The target was a putative pyridoxamine 5'-phosphate oxidase domain-containing protein from Alphaproteobacteria. Its binding site comprised two stretches of helix and loop that mixed hydrophobic, polar and charged side chains.

Target sequence: MQQYCRLKLQKGGLQIMAQKAPDKTELADQRDLVLAAAKTLIIGAPPDAEEASLPEMGVTPSIHHEGFFYIYPSRLSAHVRSMLEVKHAQFLVIEDEATAQNIWARKRIRFAANLVEIERKSDEFDRLSTLFAARHGPTMDLIRDFTDFHMLKLVPTSGIMVLGFAKAYQLDGPGLDIVEHLRES

Starting design, a 70-residue helical minibinder: SRRTDDEYARRLEALVRRLLRAAEETDDPERRRIILELAAAMLIEFIEDNPGADTEELRDLMRQIARMMR

Here is the predicted structure of the unmutated complex.
């Protein structure tokens, strides 16, 4: 370590404004932008214990409503069958490659969530189905009545947010609250 | 199991046939394309994920979709 350079930088580093870390309000705003931009989620589902030793991967359209993601996947997909059985999965939201300023550090949120099924005969199902159609178009109306599809609320337990190189944060709870800077703690 | 996979294949066939009927009934070319692409995506995923299943009818549906997209 350059002891001499470090001491000069520490003295100069006390000059205040240019060195401020983002506060939690700024981090929450960036989190919310990443979440709001997502139209699809990447799914990491538990492996099928009998047929596969590898995790099941999938991609599905989503809506973000009142602080939670909802998905409407089909059990005809292997990853959906796995996550319906366990009622738990990991999810990834990641910025598009085309808009990323650093391909090695694309803005992203990976989170674990419990899955809560919204019953077909509920008012909530009908409301969410309408929101799906508004977000993703009227194709939703074509699949709405097929019972192989399941309306699932994602309730986060924990996660990790990356906003750039060396900017990784621990997230906690259903609100994905920012609780720790992983590199600087 | 192969028997369980074949049952899922038959359920997917029914879903895809309903989607293809909707694609035939719409006059909107963009809606028709979106429906056909959805049906194809579901078929491709199933065939890739279930190599042991009897997929002959699903492959016939894929060929039908290809003809409808021309």

The stretches spanned target residues S74 to R81 and P138 to F149. Below, residues numbered up to 70 are the binder's unless stated otherwise, and higher numbers are the target's. All structures and binding outcomes were computed, not measured.

Step 1 combined L19→W in helix 1 with D49→Y in helix 2. L19 had rested on L142, while D49 had grazed A78. The pair was a predicted loss for binding, and the starting design remained the parent. The variant could not be placed reliably on the target, so no contacts explained the loss.

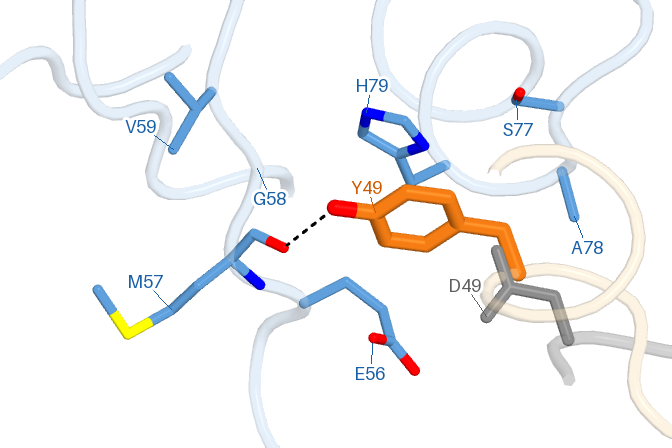
D49→Y near target S77, A78 and H79, with the old side chain gray, the new one orange and target residues blue. Here and below, any dashes link polar atoms that lie close in one sampled model; the text goes by what most predictions agree on, which may be fewer bonds.

Step 2 introduced L15→Y in helix 1 and R31→Y in helix 2. L15 had contacted F146 and F149, and R31 had contacted P138. The mutations were predicted to favor complex formation strongly, and both were carried forward. Y15 lay against L76, F146 and D148, hydrogen-bonding to the D148 side chain and the T147 and D148 backbone. Y31 covered P138 and T139, and D49 gained a hydrogen bond to the A78 backbone. Tyrosine probably suited the target loop by offering both a ring and a hydroxyl, although neither mutation was tested alone.

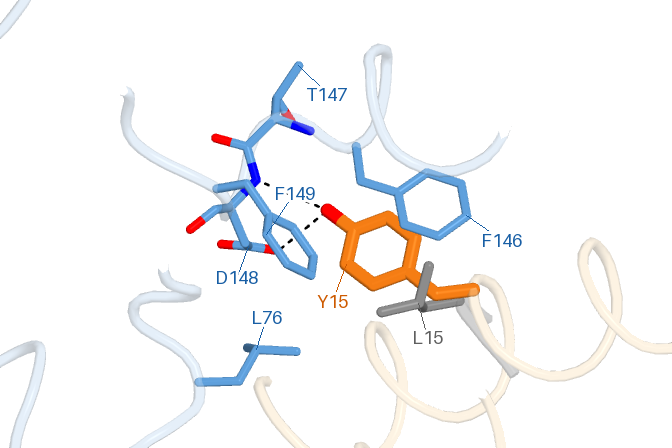
L15→Y beside target L76, F146, T147 and D148.

Step 3 made R18→F and I35→L, where the old residues had touched F146 and L142, respectively. So edited, the binder was expected to bind far less strongly. Both replacements kept those partners and L38 gained packing, but the A22–L142, Y31–P138 and D49–A78 contacts disappeared. The altered shapes may have shifted how the helices sat.

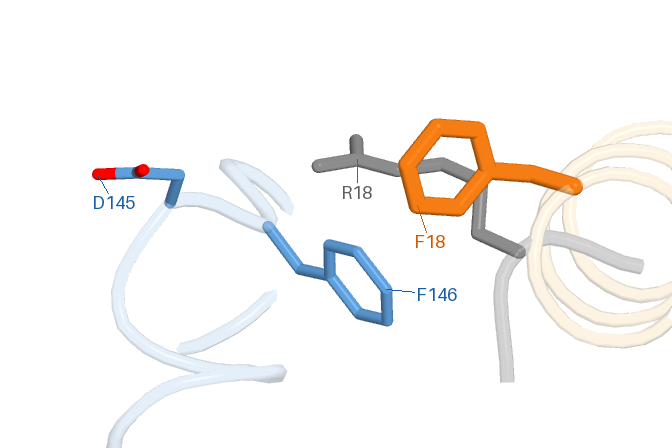
R18→F beside target D145 and F146.

Step 4 paired L38→I with E45→Y in helix 2. L38 had brushed T139 and I143, and E45 had hydrogen-bonded to S77. The computed result was much weaker binding. I38 settled against T139, but Y45 scarcely reached S77, and D49 exchanged its bond to A78 for one to S77. Losing the glutamate's hydrogen bond was a plausible cause.

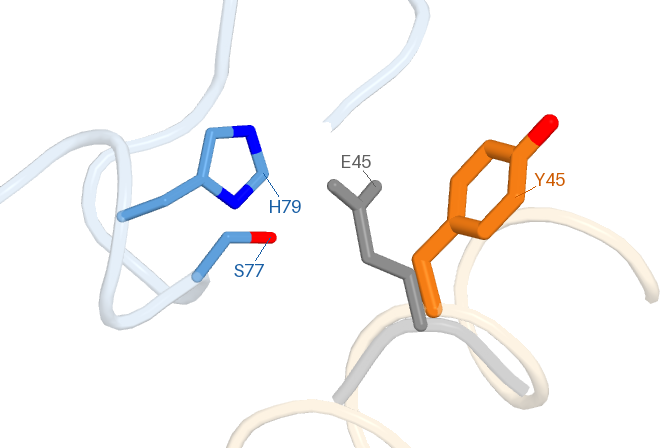
E45→Y near target S77 and H79.

Step 5 tested F46→K and D49→N. F46 had lightly touched L76, and D49 had bonded to the A78 backbone. When these entered the parent, predicted binding was greatly weakened. No dependable arrangement of the complex emerged, though burying a lysine in place of phenylalanine could have disturbed the binder's own packing.

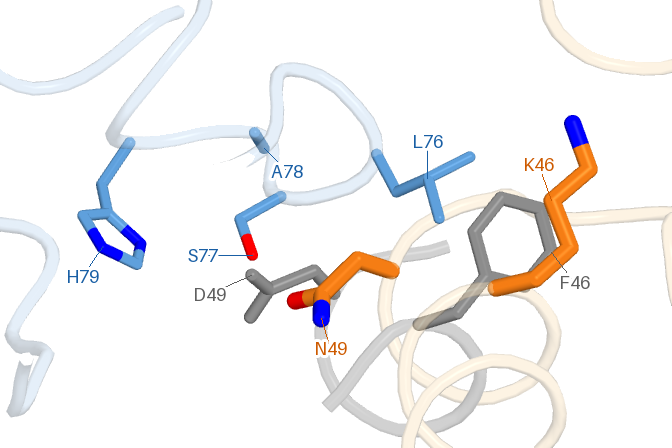
F46→K and D49→N near target L76, S77 and A78.

Step 6 made D49→T, at the residue bonded to A78, and L58→A, at a helix 3 position without lasting target contact. The pair was roughly neutral for predicted binding and was not retained. T49 preserved the backbone bond and leaned on S77, while R18 gained a salt bridge to D145. Position 49 apparently did not require a charge.

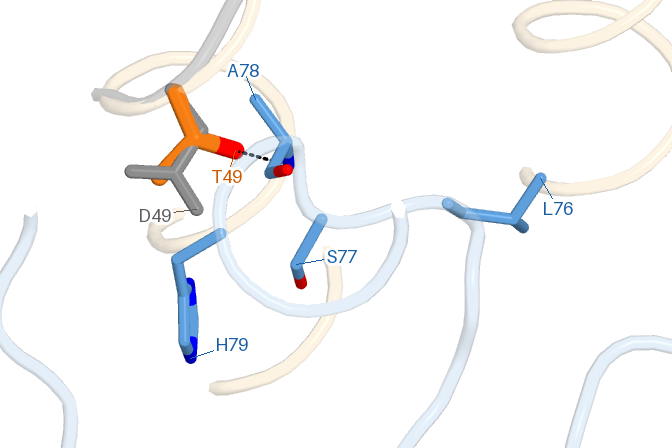
D49→T beside target S77 and A78.

Step 7 combined L19→P with E45→A, replacing a leucine against L142 and F146 and the glutamate bonded to S77. The mutations were predicted to disfavor complex formation severely. The binder's placement became uncertain. Proline may have distorted helix 1, and alanine could not supply a side-chain hydrogen bond.

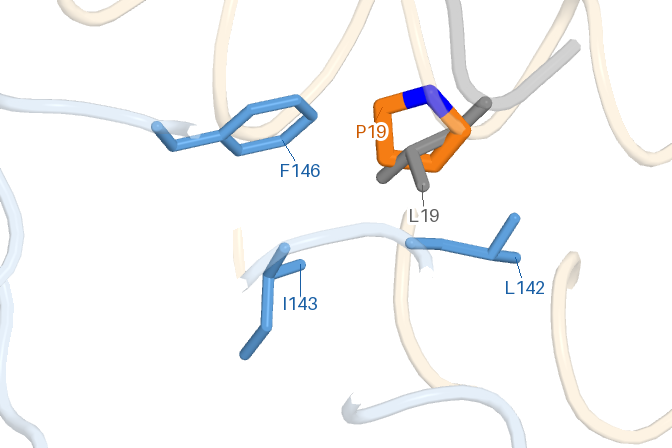
L19→P, overlaid on the parent's pose, near target L142, I143 and F146.

Step 8 introduced Y8→R and R11→L in helix 1. Y8 had lain against L76 and R81, and R11 had formed a salt bridge with D148. The edited binder was expected to bind less strongly. R8 kept the packing but brought positive charge close to R81, and L11 only skimmed D148. Both electrostatic changes probably contributed.

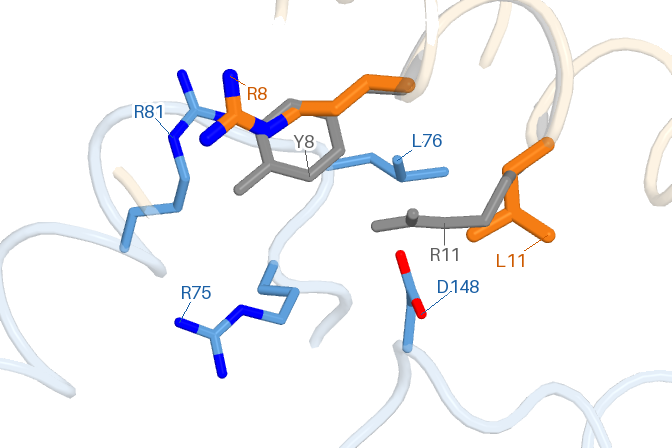
Y8→R and R11→L among target R75, L76, R81 and D148.

Step 9 made E45→L and D49→F, replacing the hydrogen-bond partners of S77 and the A78 backbone. Computed binding was far weaker. L45 hardly met S77, and F49 rested on H79. The added hydrophobic contact apparently could not compensate for losing both bonds at this polar edge.

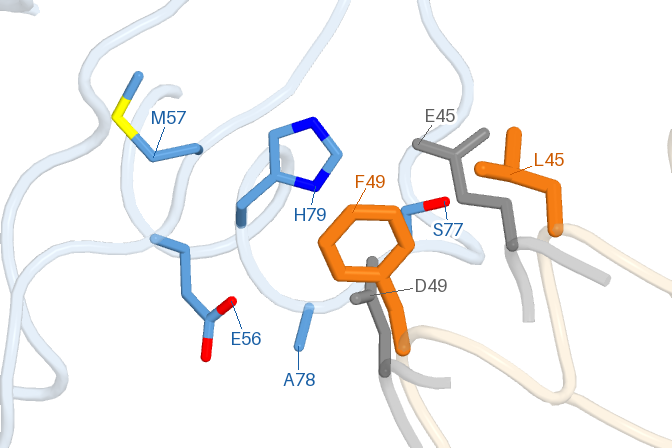
E45→L and D49→F near target S77, A78 and H79.

Step 10 paired Y8→S with R18→P. Y8 had contacted L76 and R81, and R18 had contacted F146. With these in the parent, modelled binding was sharply weakened. S8 made only glancing contact, and P18 had no consistent partner. Serine was probably too short, and a mid-helix proline probably disruptive.

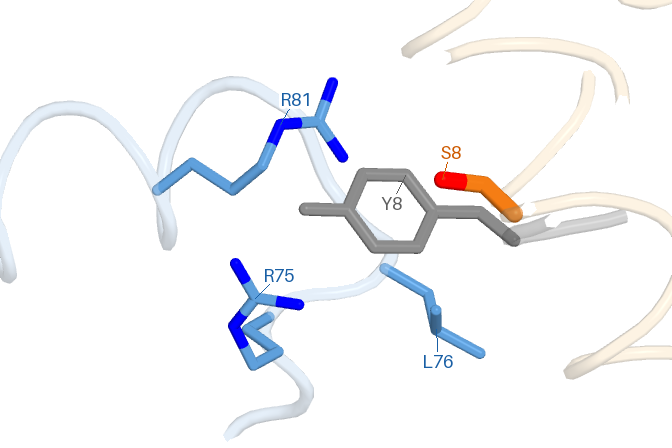
Y8→S near target R75, L76 and R81.

Step 11 tested Y15→M and L19→Y. Y15 had bonded to T147 and D148, while L19 had sat against L142 and F146. The pair was a large predicted loss for binding. No reliable complex was obtained, but methionine lacked the bonding hydroxyl, and tyrosine may have crowded position 19.

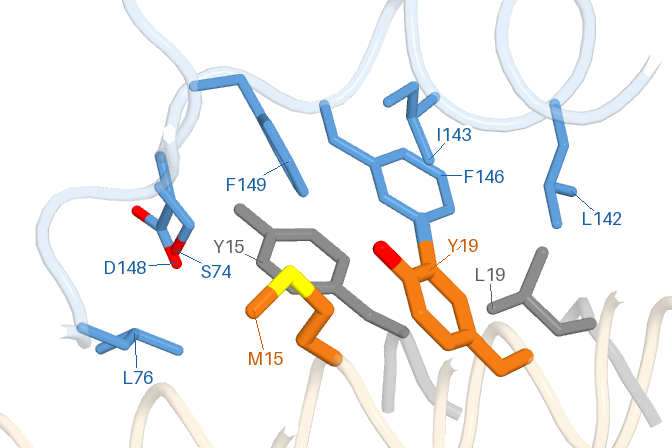
Y15→M and L19→Y near target L142, F146 and D148.

Step 12 made L12→D and L19→I in helix 1. L12 had touched L76, and L19 had touched L142 and F146. The mutations were predicted to disfavor complex formation. Both residues kept their partners, so the contacts offered little explanation. A carboxylate against hydrophobic L76, or isoleucine's different branching, may have been costly.

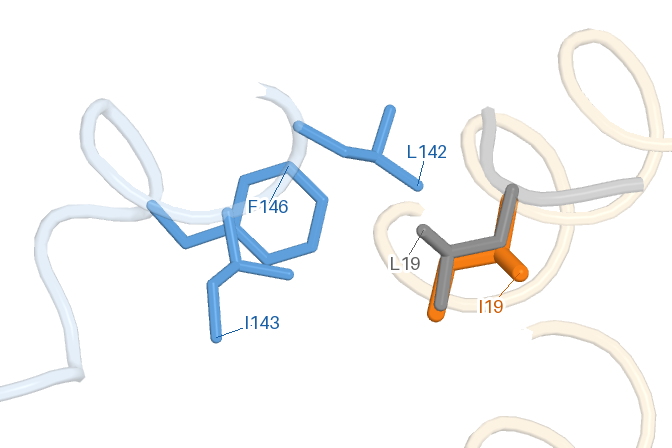
L19→I beside target L142, I143 and F146.

Step 13 combined I34→L with D49→F. I34 had grazed T139, and D49 had bonded to A78. This variant was expected to bind about as strongly as the parent, which was kept. L34 remained peripheral, while F49 packed against target M57, S77 and H79, perhaps offsetting the lost bond. This tolerance pointed to E45→L as the main liability in step 9.

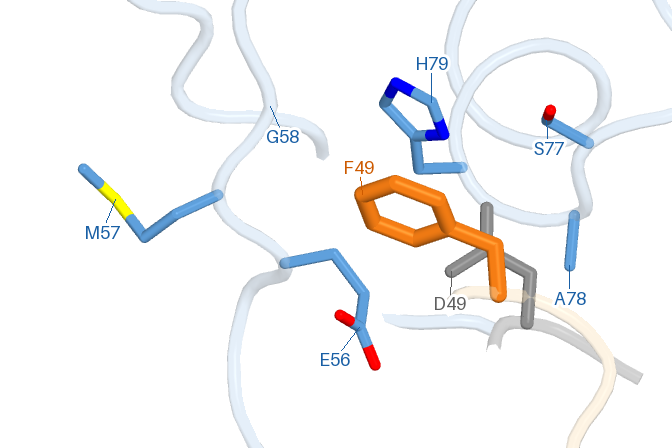
D49→F beside target M57, S77 and H79.

Step 14 introduced L38→F and I44→A in helix 2. L38 had only brushed T139 and I143, and I44 had no regular target partner. Computed binding was tighter, and the variant became the parent. F38 packed against T139, I143 and F149, whereas A44 stayed out of the interface. The larger ring probably filled space that leucine had left open, although D49 lost its bond to A78.

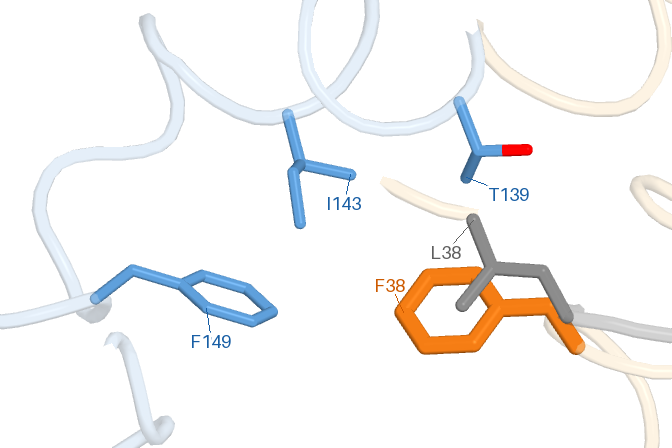
L38→F beside target T139, I143 and F149.

Step 15 paired Y15→W with E45→F. Y15 had bonded to T147 and D148, and E45 to S77. Once these were introduced, predicted binding fell steeply. W15 retained F146 packing and a bond to the D148 side chain but lost the backbone bonds, and F45 disengaged from the target. Aromatic bulk seemed a poor substitute for well-placed polar groups.

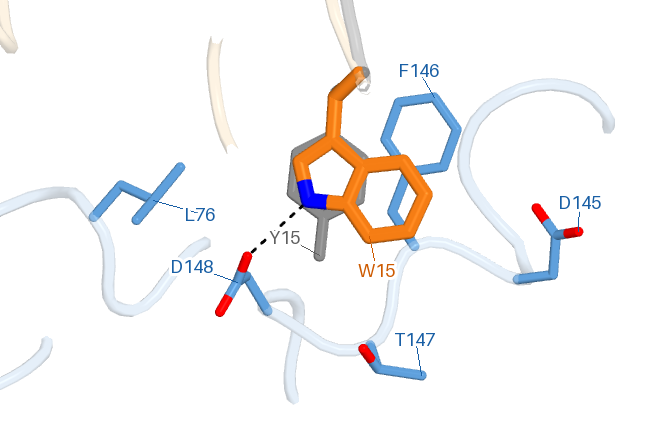
Y15→W beside target F146, T147 and D148.

Step 16 made L12→Y, at a residue resting on L76, and M62→E, at a helix 3 position lacking sustained target contact. The pair was a predicted gain for binding and was carried forward. Y12 kept L76, reached D148 and hydrogen-bonded to S74, while E62 remained off the interface. F46 also settled on L76, and D49 regained its A78 bond, though Y8, R11 and Y15 each lost some packing. Y12 plausibly helped by bridging the site's two stretches, but an effect of E62 could not be excluded.

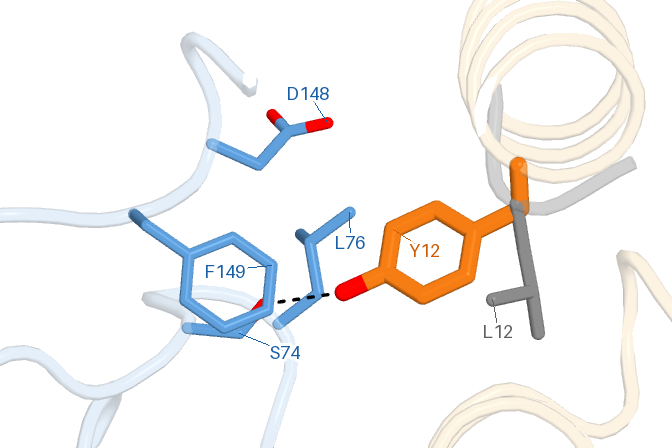
L12→Y among target S74, L76 and D148.

Step 17 tested the reversions Y12→L and Y15→L. Y12 had bonded to S74, and Y15 to T147 and D148. Together they were predicted to disfavor complex formation strongly. L12 contacted L76, and L15 contacted F146 and F149, but the hydrogen bonds were gone. This suggested that the tyrosines supplied more than hydrophobic cover.

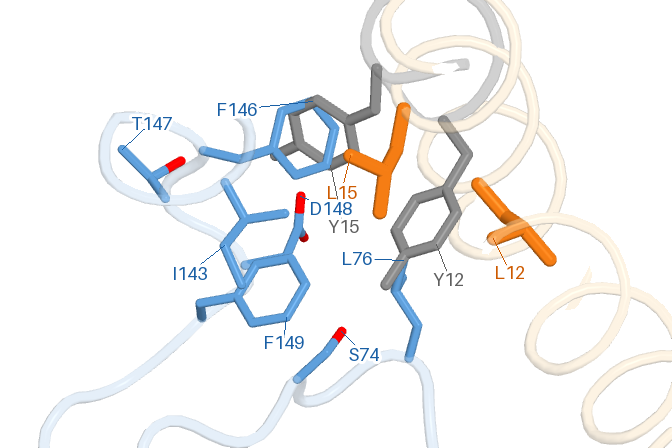
Y12→L and Y15→L near target S74, L76, F146 and D148.

Step 18 combined Y15→V with D49→Y. Y15 had engaged F146, T147 and D148, and D49 had engaged S77, A78 and R81. The resulting binder was expected to bind much less strongly. Its position on the target was unresolved. Since position 49 had earlier accepted an aromatic ring, removal of Y15 was the likelier cause.

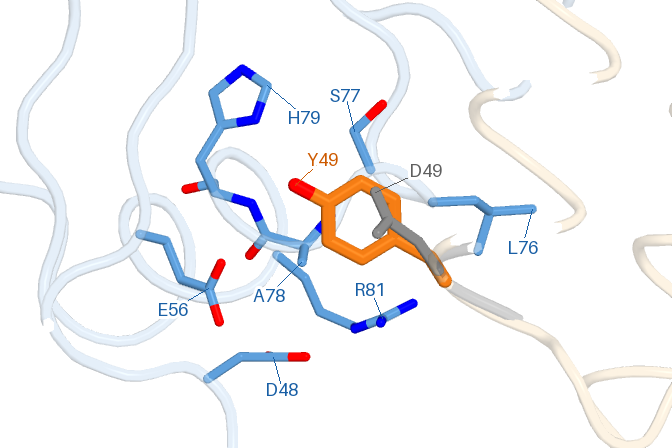
D49→Y, overlaid on the parent's pose, near target S77, A78, H79 and R81.

The best design came from step 16 and carried L12→Y, L15→Y, R31→Y, L38→F, I44→A and M62→E. Its interface was modelled with confidence, and its predicted binding far exceeded that of the start.

Final sequence: SRRTDDEYARRYEAYVRRLLRAAEETDDPEYRRIILEFAAAMLAEFIEDNPGADTEELRDLERQIARMMR

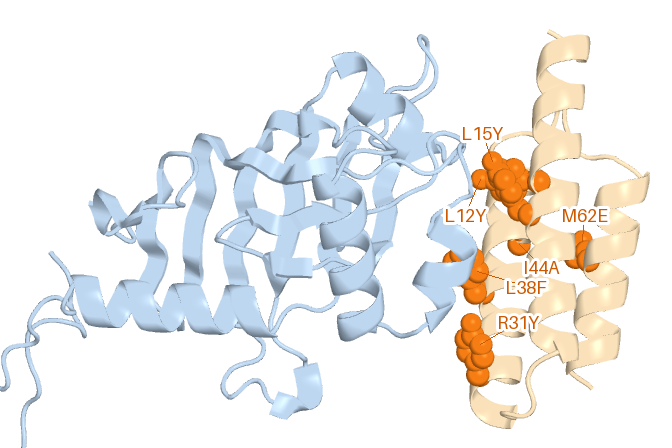
The final complex, with the target pale blue, the binder pale orange and side chains that differ from the start as orange spheres.

Overall, the predictions favored hydrophobic packing bordered by hydrogen bonds, although the paired mutations left individual roles inferred. On helix 1, they favored tyrosine at 15 for the T147–D148 loop, tyrosine at 12 for S74 and L76, and leucine at 19 against L142 and F146. Y8 added packing on L76, and R11 and R18 paired with D148 and D145. On helix 2, they favored tyrosine at 31 over P138, phenylalanine at 38 against T139 and I143, and glutamate at 45 for S77, supported by hydrophobic I35, M42 and F46. Position 49 was more permissive, accepting threonine or phenylalanine. The predictions argued against replacing Y15, L19 or E45, putting proline in helix 1, or adding charge at positions 8, 12 and 46 beside L76.